A nanobody approaching this site on a DUF4313 domain-containing protein from Oscillibacter faces mixed chemistry. Strands present aromatic and aliphatic side chains, while the neighboring helical surface intersperses them with amides and charges. Covering nonpolar surface is generally favorable, but stripping water from a polar group carries a cost.

The target sequence: MKKQWTNFPGLHDEHIVSLHKEAYLNNQRLAVEVVAHEGGAEVPYALVTRNFSDEPISGPACSFFDSNNYGYILEWMLREGICTLTGNFVASGYCVYPEVEFDLALLQEGDAGSRAAPALAVLAGQDMLPPG

The starting nanobody: QVQLVESGGGLVQPGGSLRLSCVASGFTLSGSDNNWFRQAPGKEREFVAGVFSYGGATYYADSVKGRFTVSRDDAKNTVYLQMNSLKPEDTGVYYCKRHDNWTGEDLWGQGTQVTVSS

Folding the sequences together gives this model.
């Protein structure tokens, strides 16, 4: 049941995406990455969660969603039943980041090498994002 | 041509009520998140209440929960903030903000003053 979609918003209909669960290194909280499949290769598309380490979280399947950057992805995930709103949120920097609970059965395991967010700009996504 | 305009602010006694309106022109509110923020003199702008684009879920800051109600009327392209049981601590300029979930862009209104004073 599951684990790939052809209707992901913002990509052509030919693209297949999968959702990979990862863990933030500092607190092991759930991180979720959208991975596009292009020509037989897996290409990271978006890390859709945010790690507000000082804020409580409702459970191990829950995470704050980066709706500031990926609001259209959140809308798609809610419509597809990939996650649900818990009612909790964090307001930070004039943005509202809702907490969601993911259906873990719809997520794939990430590779050990991808457990840390890929390099440079993404690793700074703990509680702060770098400009640009 | 694209703008948000707040109205309905004013002077009110503690315990009173006000209803703020935020009218959008040049775009449709229903496809976006709509939030109210407020700013008291000398303080940072803070989140008050909001309505999520998908499914209409609402969120409230703890300081206003149970007293304020946010709603959206899509036919009038308007977001409302009903403020009941007003306190002096609610004094400030109230701003409406639209977050475009597709582009990530924010649009702010000019604000409306709310003063709660005896």
């Amino acid at each position: 049941m599951k684990k790939q979609w052809t209707n992901f918003p913002g990509l052509h209909d030919e693209h297949i995406v999968s959702l990979h669960k990862e863990a933030y290194l500092n607190n092991q909280r759930l991180a979720v990455e959208v991975v596009a499949h292009e020509g037989g290769a897996e290409v990271p598309y978006a890390l859709v969660t945010r790690n507000f380490s000082d804020e409580p979280i409702s459970g191990p399947a829950c995470s704050f969603f980066d709706s500031n950057n990926y609001g259209y992805i959140l809308e798609w995930m809610l419509r597809e039943g990939i996650c649900t709103l818990t009612g909790n949120f964090v307001a930070s920097g004039y943005c509202v980041y809702p907490e969601v609970e993911f259906d873990l059965a719809l997520l794939q395991e990430g590779d050990a090498g991808s457990r840390a967010a890929p390099a440079l700009a993404v690793l700074a996504g703990q509680d702060m994002l770098p400009p640009g | 041509q694209v703008q948000l305009v707040e109205s309905g602010g004013g002077l009110v006694q503690p315990g009173g009520s006000l209803r703020l309106s935020c009218v959008a022109s040049g775009f449709t509110l229903s496809g976006s998140d709509n939030n109210w923020f407020r700013q008291a003199p000398g303080k940072e702008r803070e989140f008050v209440a909001g309505v999520f684009s998908y499914g209409g879920a609402t969120y409230y800051a703890d300081s206003v929960k149970g007293r304020f109600t946010v709603s959206r009327d899509d036919a009038k392209n308007t977001v409302y903030l009903q403020m009941n049981s007003l306190k002096p601590e609610d004094t400030g300029v109230y701003y409406c903000k639209r977050h475009d979930n597709w582009t990530g862009e924010d649009l702010w209104g000019q604000g409306t003053q709310v003063t709660v004073s005896s």

Nothing here has been assayed: all structures and binding effects are computed. Numbering runs sequentially along each chain rather than by an antibody scheme. Each step modifies the working design, the best so far.

## Step 1: N101I

What does N101I do in CDR3? It is predicted to boost binding and enters the working design. Asparagine packs against target G71 and E75 and hydrogen-bonds to E75. Isoleucine gives up that bond but adds packing on target Y72, keeping their backbone hydrogen bond. Binder S53 also loses its bond to target E75, so the added nonpolar contact seems to outweigh both.

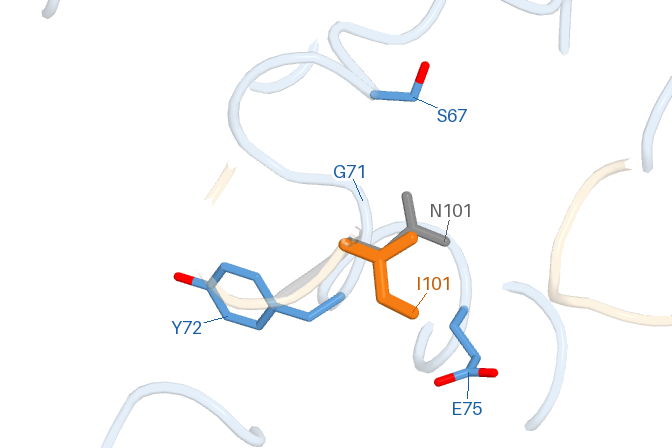
N101I near target G71, Y72 and E75, with the old side chain gray, the new orange and target residues blue. Here and below, any dashes link polar atoms that lie close in one sampled model; a bond that most other predictions lack is treated as absent in the text.

## Step 2: Y54V+Y59H

How does Y54V+Y59H fare in CDR2? Computed binding drops sharply, and no reliable pose emerges. Binder Y54 lies against target E75 and L78, and binder Y59 against target G87 and F89. Shrinking both may sacrifice too much packing, though their effects cannot be separated.

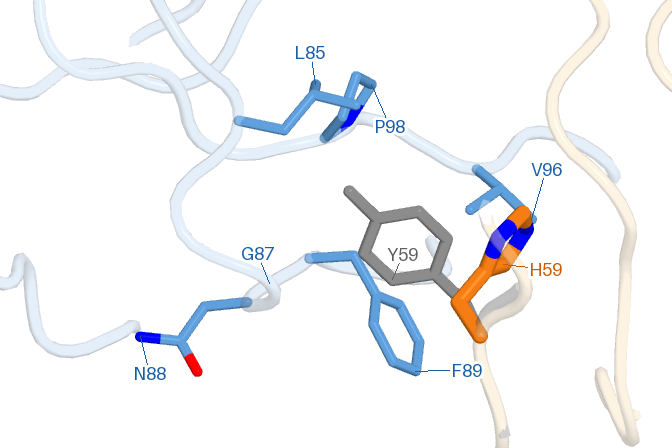
Y59H near target G87, F89 and P98.

## Step 3: F52V+W102V

What follows from F52V+W102V? It ranks far worse, with uncertain placement. The CDR2 phenylalanine covers target V96 and P98, and the CDR3 tryptophan covers target P9 and Y72. Short valines may fail to reach one or both patches.

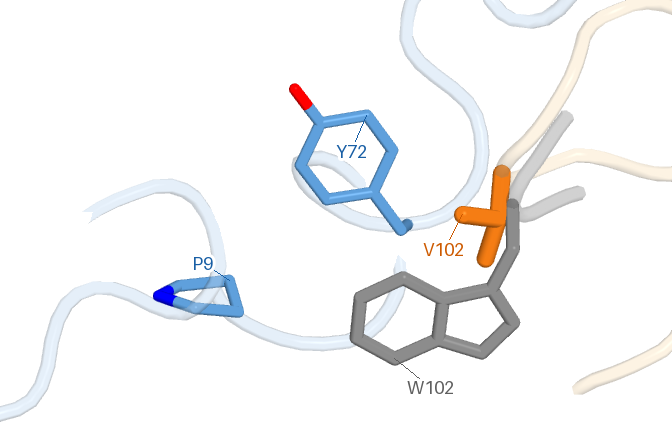
W102V laid onto the earlier pose, near target P9 and Y72.

## Step 4: Y54S+I101V

And Y54S+I101V? The pair comes out far behind in the prediction. Valine keeps isoleucine's partners, but serine touches only target E75, losing L78. Binder S53 regains its bond to target E75, while binder D33 brings a like charge near it. Lost packing and repulsion could both contribute.

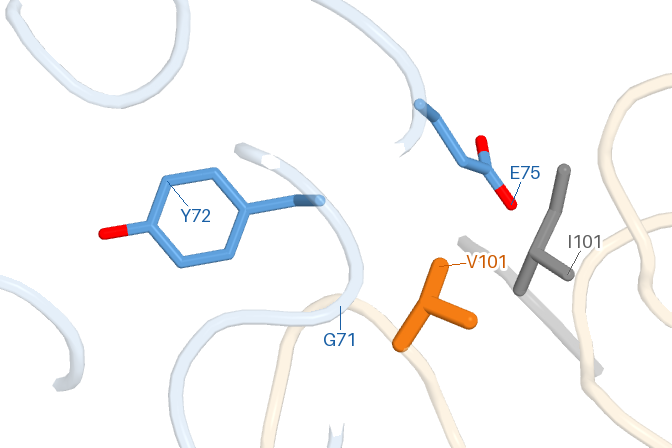
I101V near target G71, Y72 and E75.

## Step 5: N34M+F52L+W102R

Where does N34M+F52L+W102R land? Computed binding goes up, and all three substitutions carry forward. Leucine keeps target P98 and trades V96 for L85, staying in nonpolar company. Arginine only grazes target P9 and Y72, where tryptophan packs, and CDR1 position 34 makes no consistent contact either way. These contacts do not reveal which substitution helps.

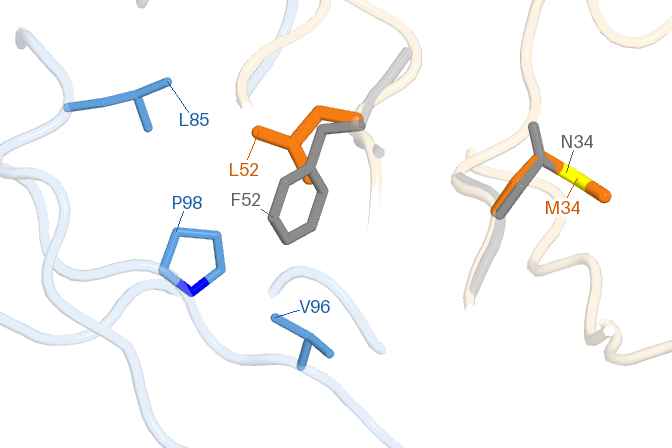
F52L and N34M, with target L85, V96 and P98.

## Step 6: Y54R

What happens with Y54R alone? It is predicted to diminish binding greatly, leaving the pose unresolved. Tyrosine now spans target E75, L78 and R79. Arginine could in principle pair with the glutamate, but it probably covers the leucine poorly and may be repelled by R79.

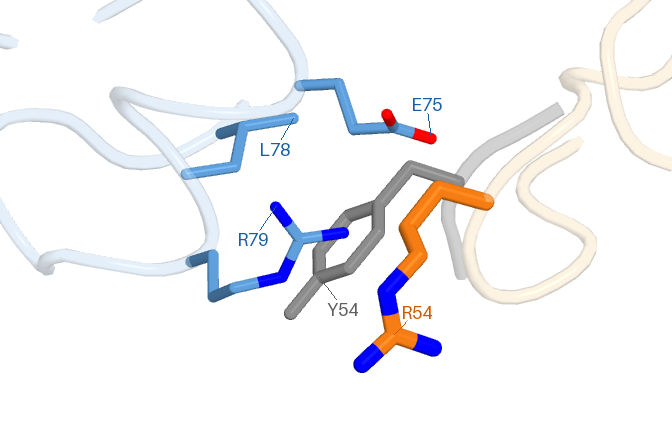
Y54R laid onto the earlier pose, near target E75, L78 and R79.

## Step 7: A57I

Does A57I in CDR2 matter? It ranks about the same, so alanine stays. Isoleucine packs against target L85, which alanine only brushes, but binder L52 loses that same partner. One contact apparently just replaces another.

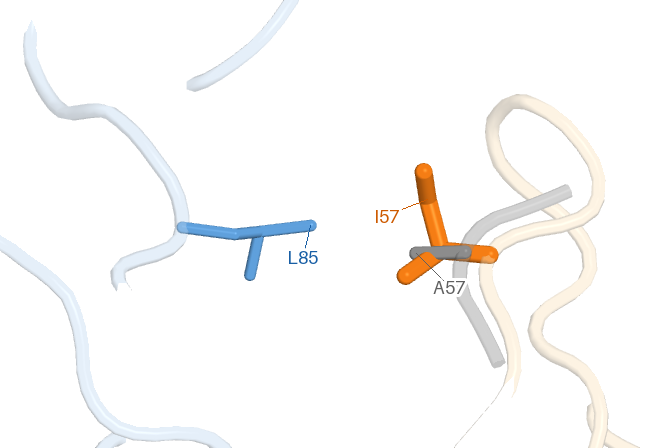
A57I beside target L85.

## Step 8: L52D+S53D

How does L52D+S53D compare? It falls far behind in the prediction, without a dependable pose. One aspartate replaces a leucine resting on target L85 and P98, and the other a serine skimming target E75. Burying charge against nonpolar groups and placing acid beside acid are both plausible penalties.

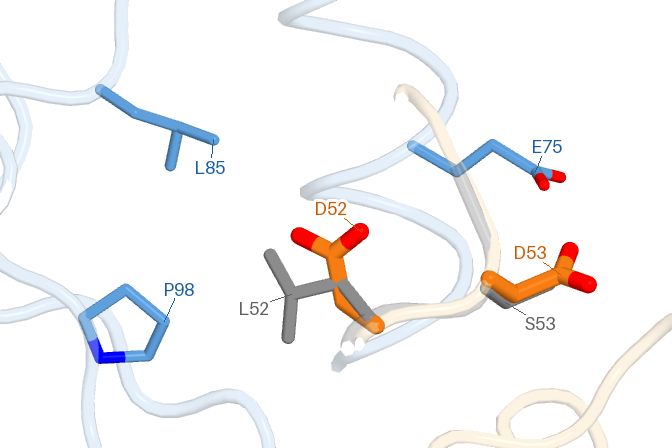
L52D and S53D laid onto the earlier pose, near target E75, L85 and P98.

## Step 9: Y54F+G104K

What comes of Y54F+G104K? It comes out ahead in the prediction and becomes the working design. Phenylalanine retains target E75, L78 and R79, suggesting that tyrosine's hydroxyl is dispensable. In CDR3, glycine's glancing contact with target N68 gives way to lysine packing on N69. Either substitution could account for the gain.

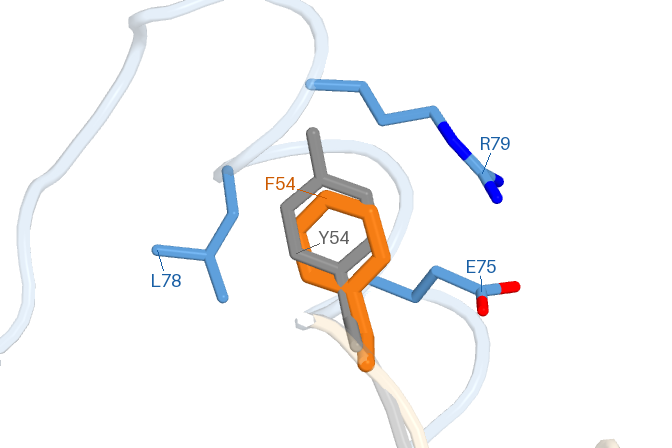
Y54F against target E75, L78 and R79.

## Step 10: F54R

What about F54R? Computed binding goes down steeply, and the placement becomes unreliable. The ring spanning target E75, L78 and R79 is gone. Together with step 6, this suggests that the patch suits a neutral aromatic face better than a flexible cation.

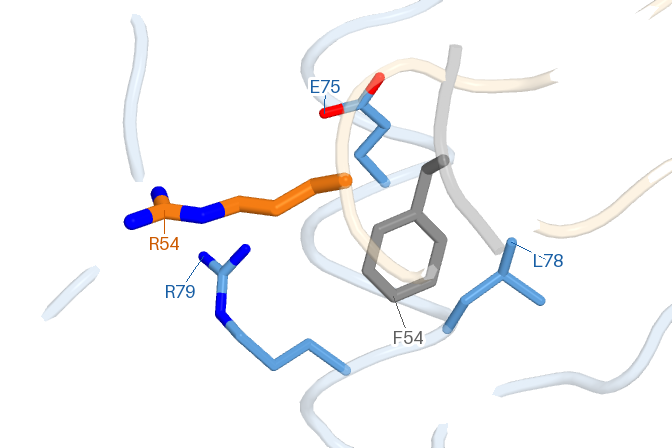
F54R near target E75, L78 and R79.

## Step 11: Y59L+I101M

What is the effect of Y59L+I101M? It ranks much worse, yielding no trustworthy pose. Tyrosine covers target G87, F89 and P98, while isoleucine fits against target G71, Y72 and E75. Both replacements are hydrophobic, so shape may matter at one or both positions.

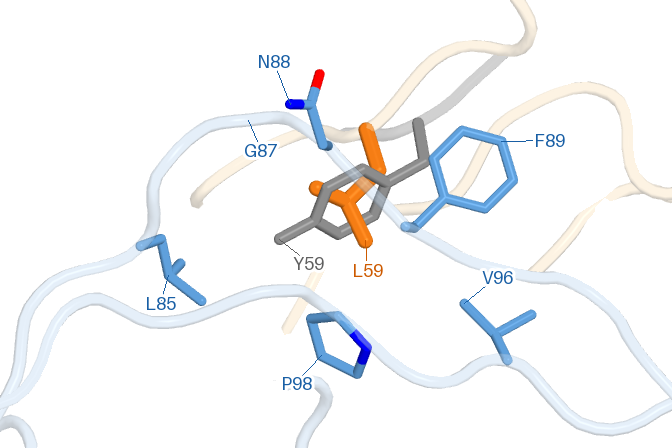
Y59L near target G87, F89 and P98.

## Step 12: I101Y

How does I101Y perform? It is predicted to diminish binding severely. Tyrosine still packs on target G71 and Y72, but loses isoleucine's contact with target E75 and the backbone hydrogen bond to Y72. The bulky ring probably pushes the loop out of its close fit.

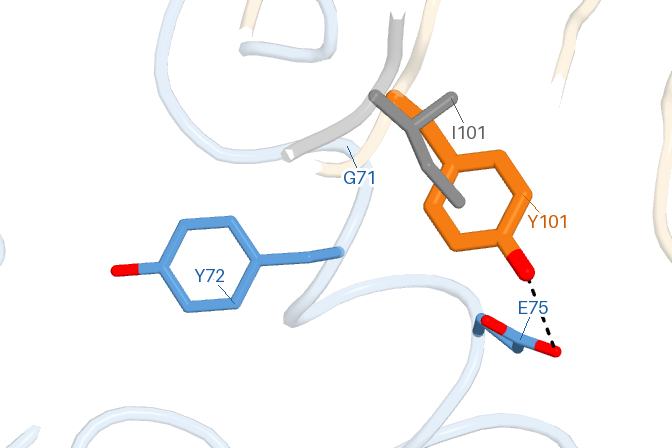
I101Y near target G71, Y72 and E75.

## Step 13: Y59S+R102K

Where does Y59S+R102K stand? It comes out behind in the prediction. Serine keeps target F89 but loses G87 and P98, while lysine, like arginine, just brushes target Y72. The missing ring is the more visible loss, though neither substitution is tested alone.

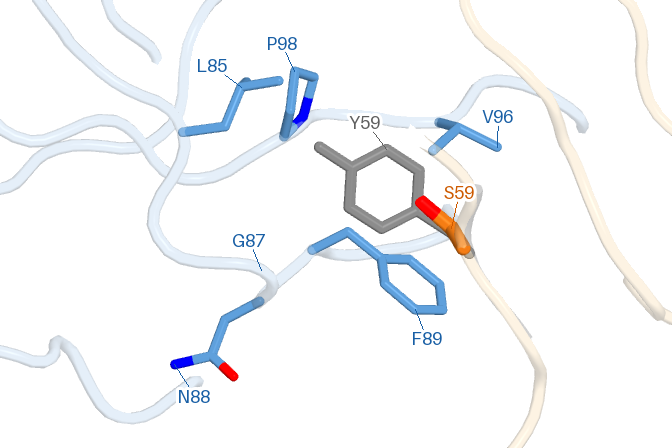
Y59S near target G87, F89 and P98.

## Step 14: K104R

What does K104R change? Computed binding holds roughly level, and lysine stays. Both long, positive side chains pack against target N69, which appears to accept either.

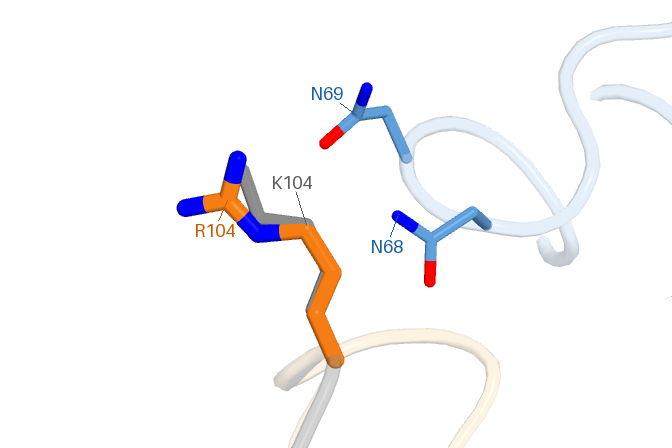
K104R near target N68 and N69.

## Step 15: R102M

And R102M? It ranks far worse, and the pose shifts. Arginine only skims target Y72, whereas methionine lightly touches target L25 in the new arrangement. Such faint contacts do not explain so large an effect.

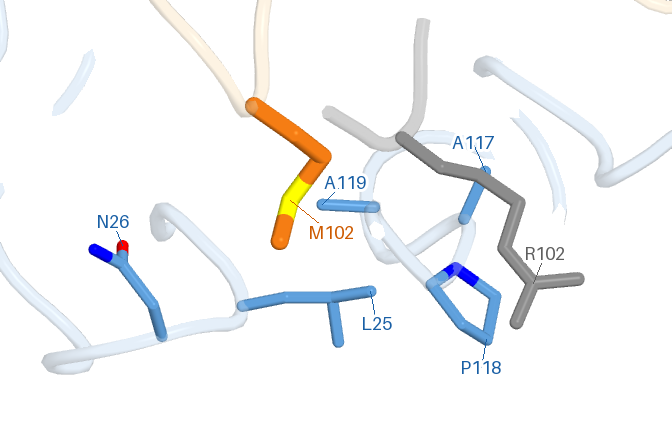
R102M with the old binder laid onto the new pose, near target L25, N26 and P118.

## Step 16: F54D+Y59F+K97I

What results from F54D+Y59F+K97I? Computed binding goes down heavily, with no pose to rely on. Aspartate replaces a ring beside target E75 and L78, risking repulsion. Phenylalanine removes a hydroxyl from the ring on target G87, F89 and P98. Isoleucine in CDR3 cannot supply lysine's hydrogen bond to the backbone of target Y94. Any of these could contribute.

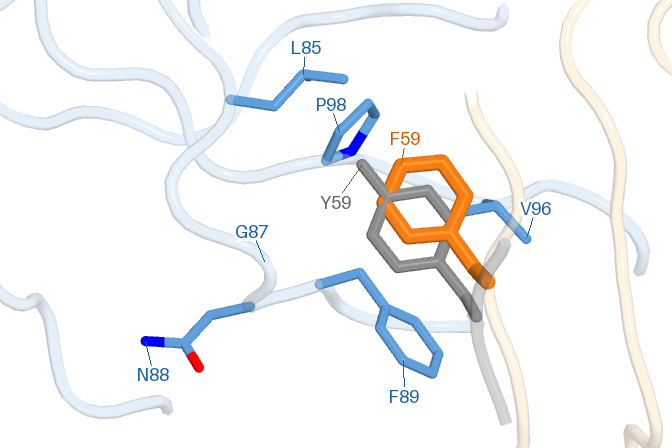
Y59F near target G87, F89 and P98.

## Step 17: L52F+S53T+F54V

How does L52F+S53T+F54V turn out? It ranks worse. Phenylalanine keeps target P98 but swaps L85 for V96, threonine loses serine's faint touch on target E75, and valine holds target E75 and L78 but not R79. Thinner coverage of the helix may be responsible, but no substitution is isolated.

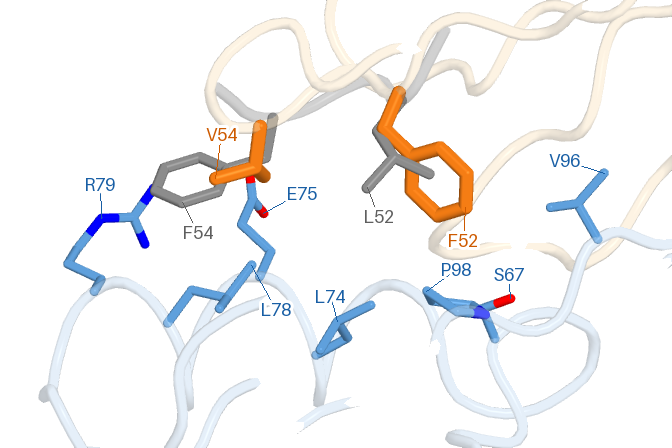
F54V and L52F, with target E75, L78, R79, V96 and P98.

## What the predictions favor

The best design is the one from step 9, carrying N34M+F52L+Y54F+N101I+W102R+G104K. It ranks far better than the start, with a confidently modelled interface.

Its sequence: QVQLVESGGGLVQPGGSLRLSCVASGFTLSGSDMNWFRQAPGKEREFVAGVLSFGGATYYADSVKGRFTVSRDDAKNTVYLQMNSLKPEDTGVYYCKRHDIRTKEDLWGQGTQVTVSS

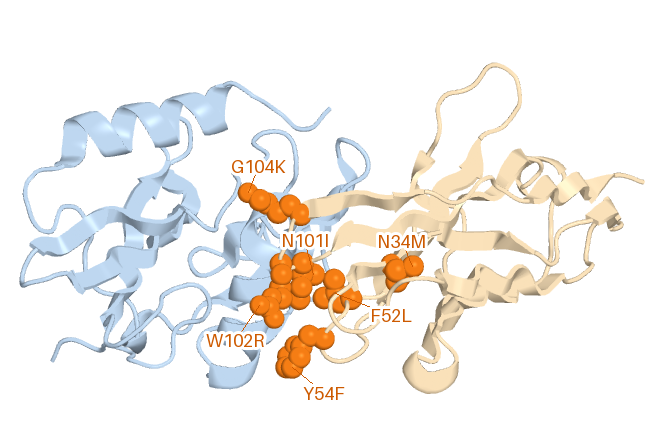
The final complex, target pale blue and binder pale orange, with side chains that differ from the start as orange spheres.

The predictions favor broad packing supported by hydrogen bonds to the target's backbone. Framework F37, R45 and W108 surround target Y94, and framework F47 covers target F89, A91 and V96, though none is varied here. Binder K97 and H99 bond to the backbones of target Y94 and N68, respectively.

In CDR2, the favored side chains are leucine at 52 against target L85 and P98, an aromatic ring at 54 across target E75, L78 and R79, and tyrosine at 59 over target G87, F89 and P98. Much of that evidence comes from combined substitutions. In CDR3, position 101 favors isoleucine, with its backbone bond to target Y72 intact. Position 104 takes lysine or arginine against target N69, and arginine at 102 is worth keeping despite its sparse contacts.

The clearest things to avoid are arginine at binder position 54, tyrosine at 101 and methionine at 102, each sharply unfavorable alone in the predictions. Combined substitutions also caution against shrinking the rings at 54 and 59, or placing acids near target E75 and the nonpolar strand surface.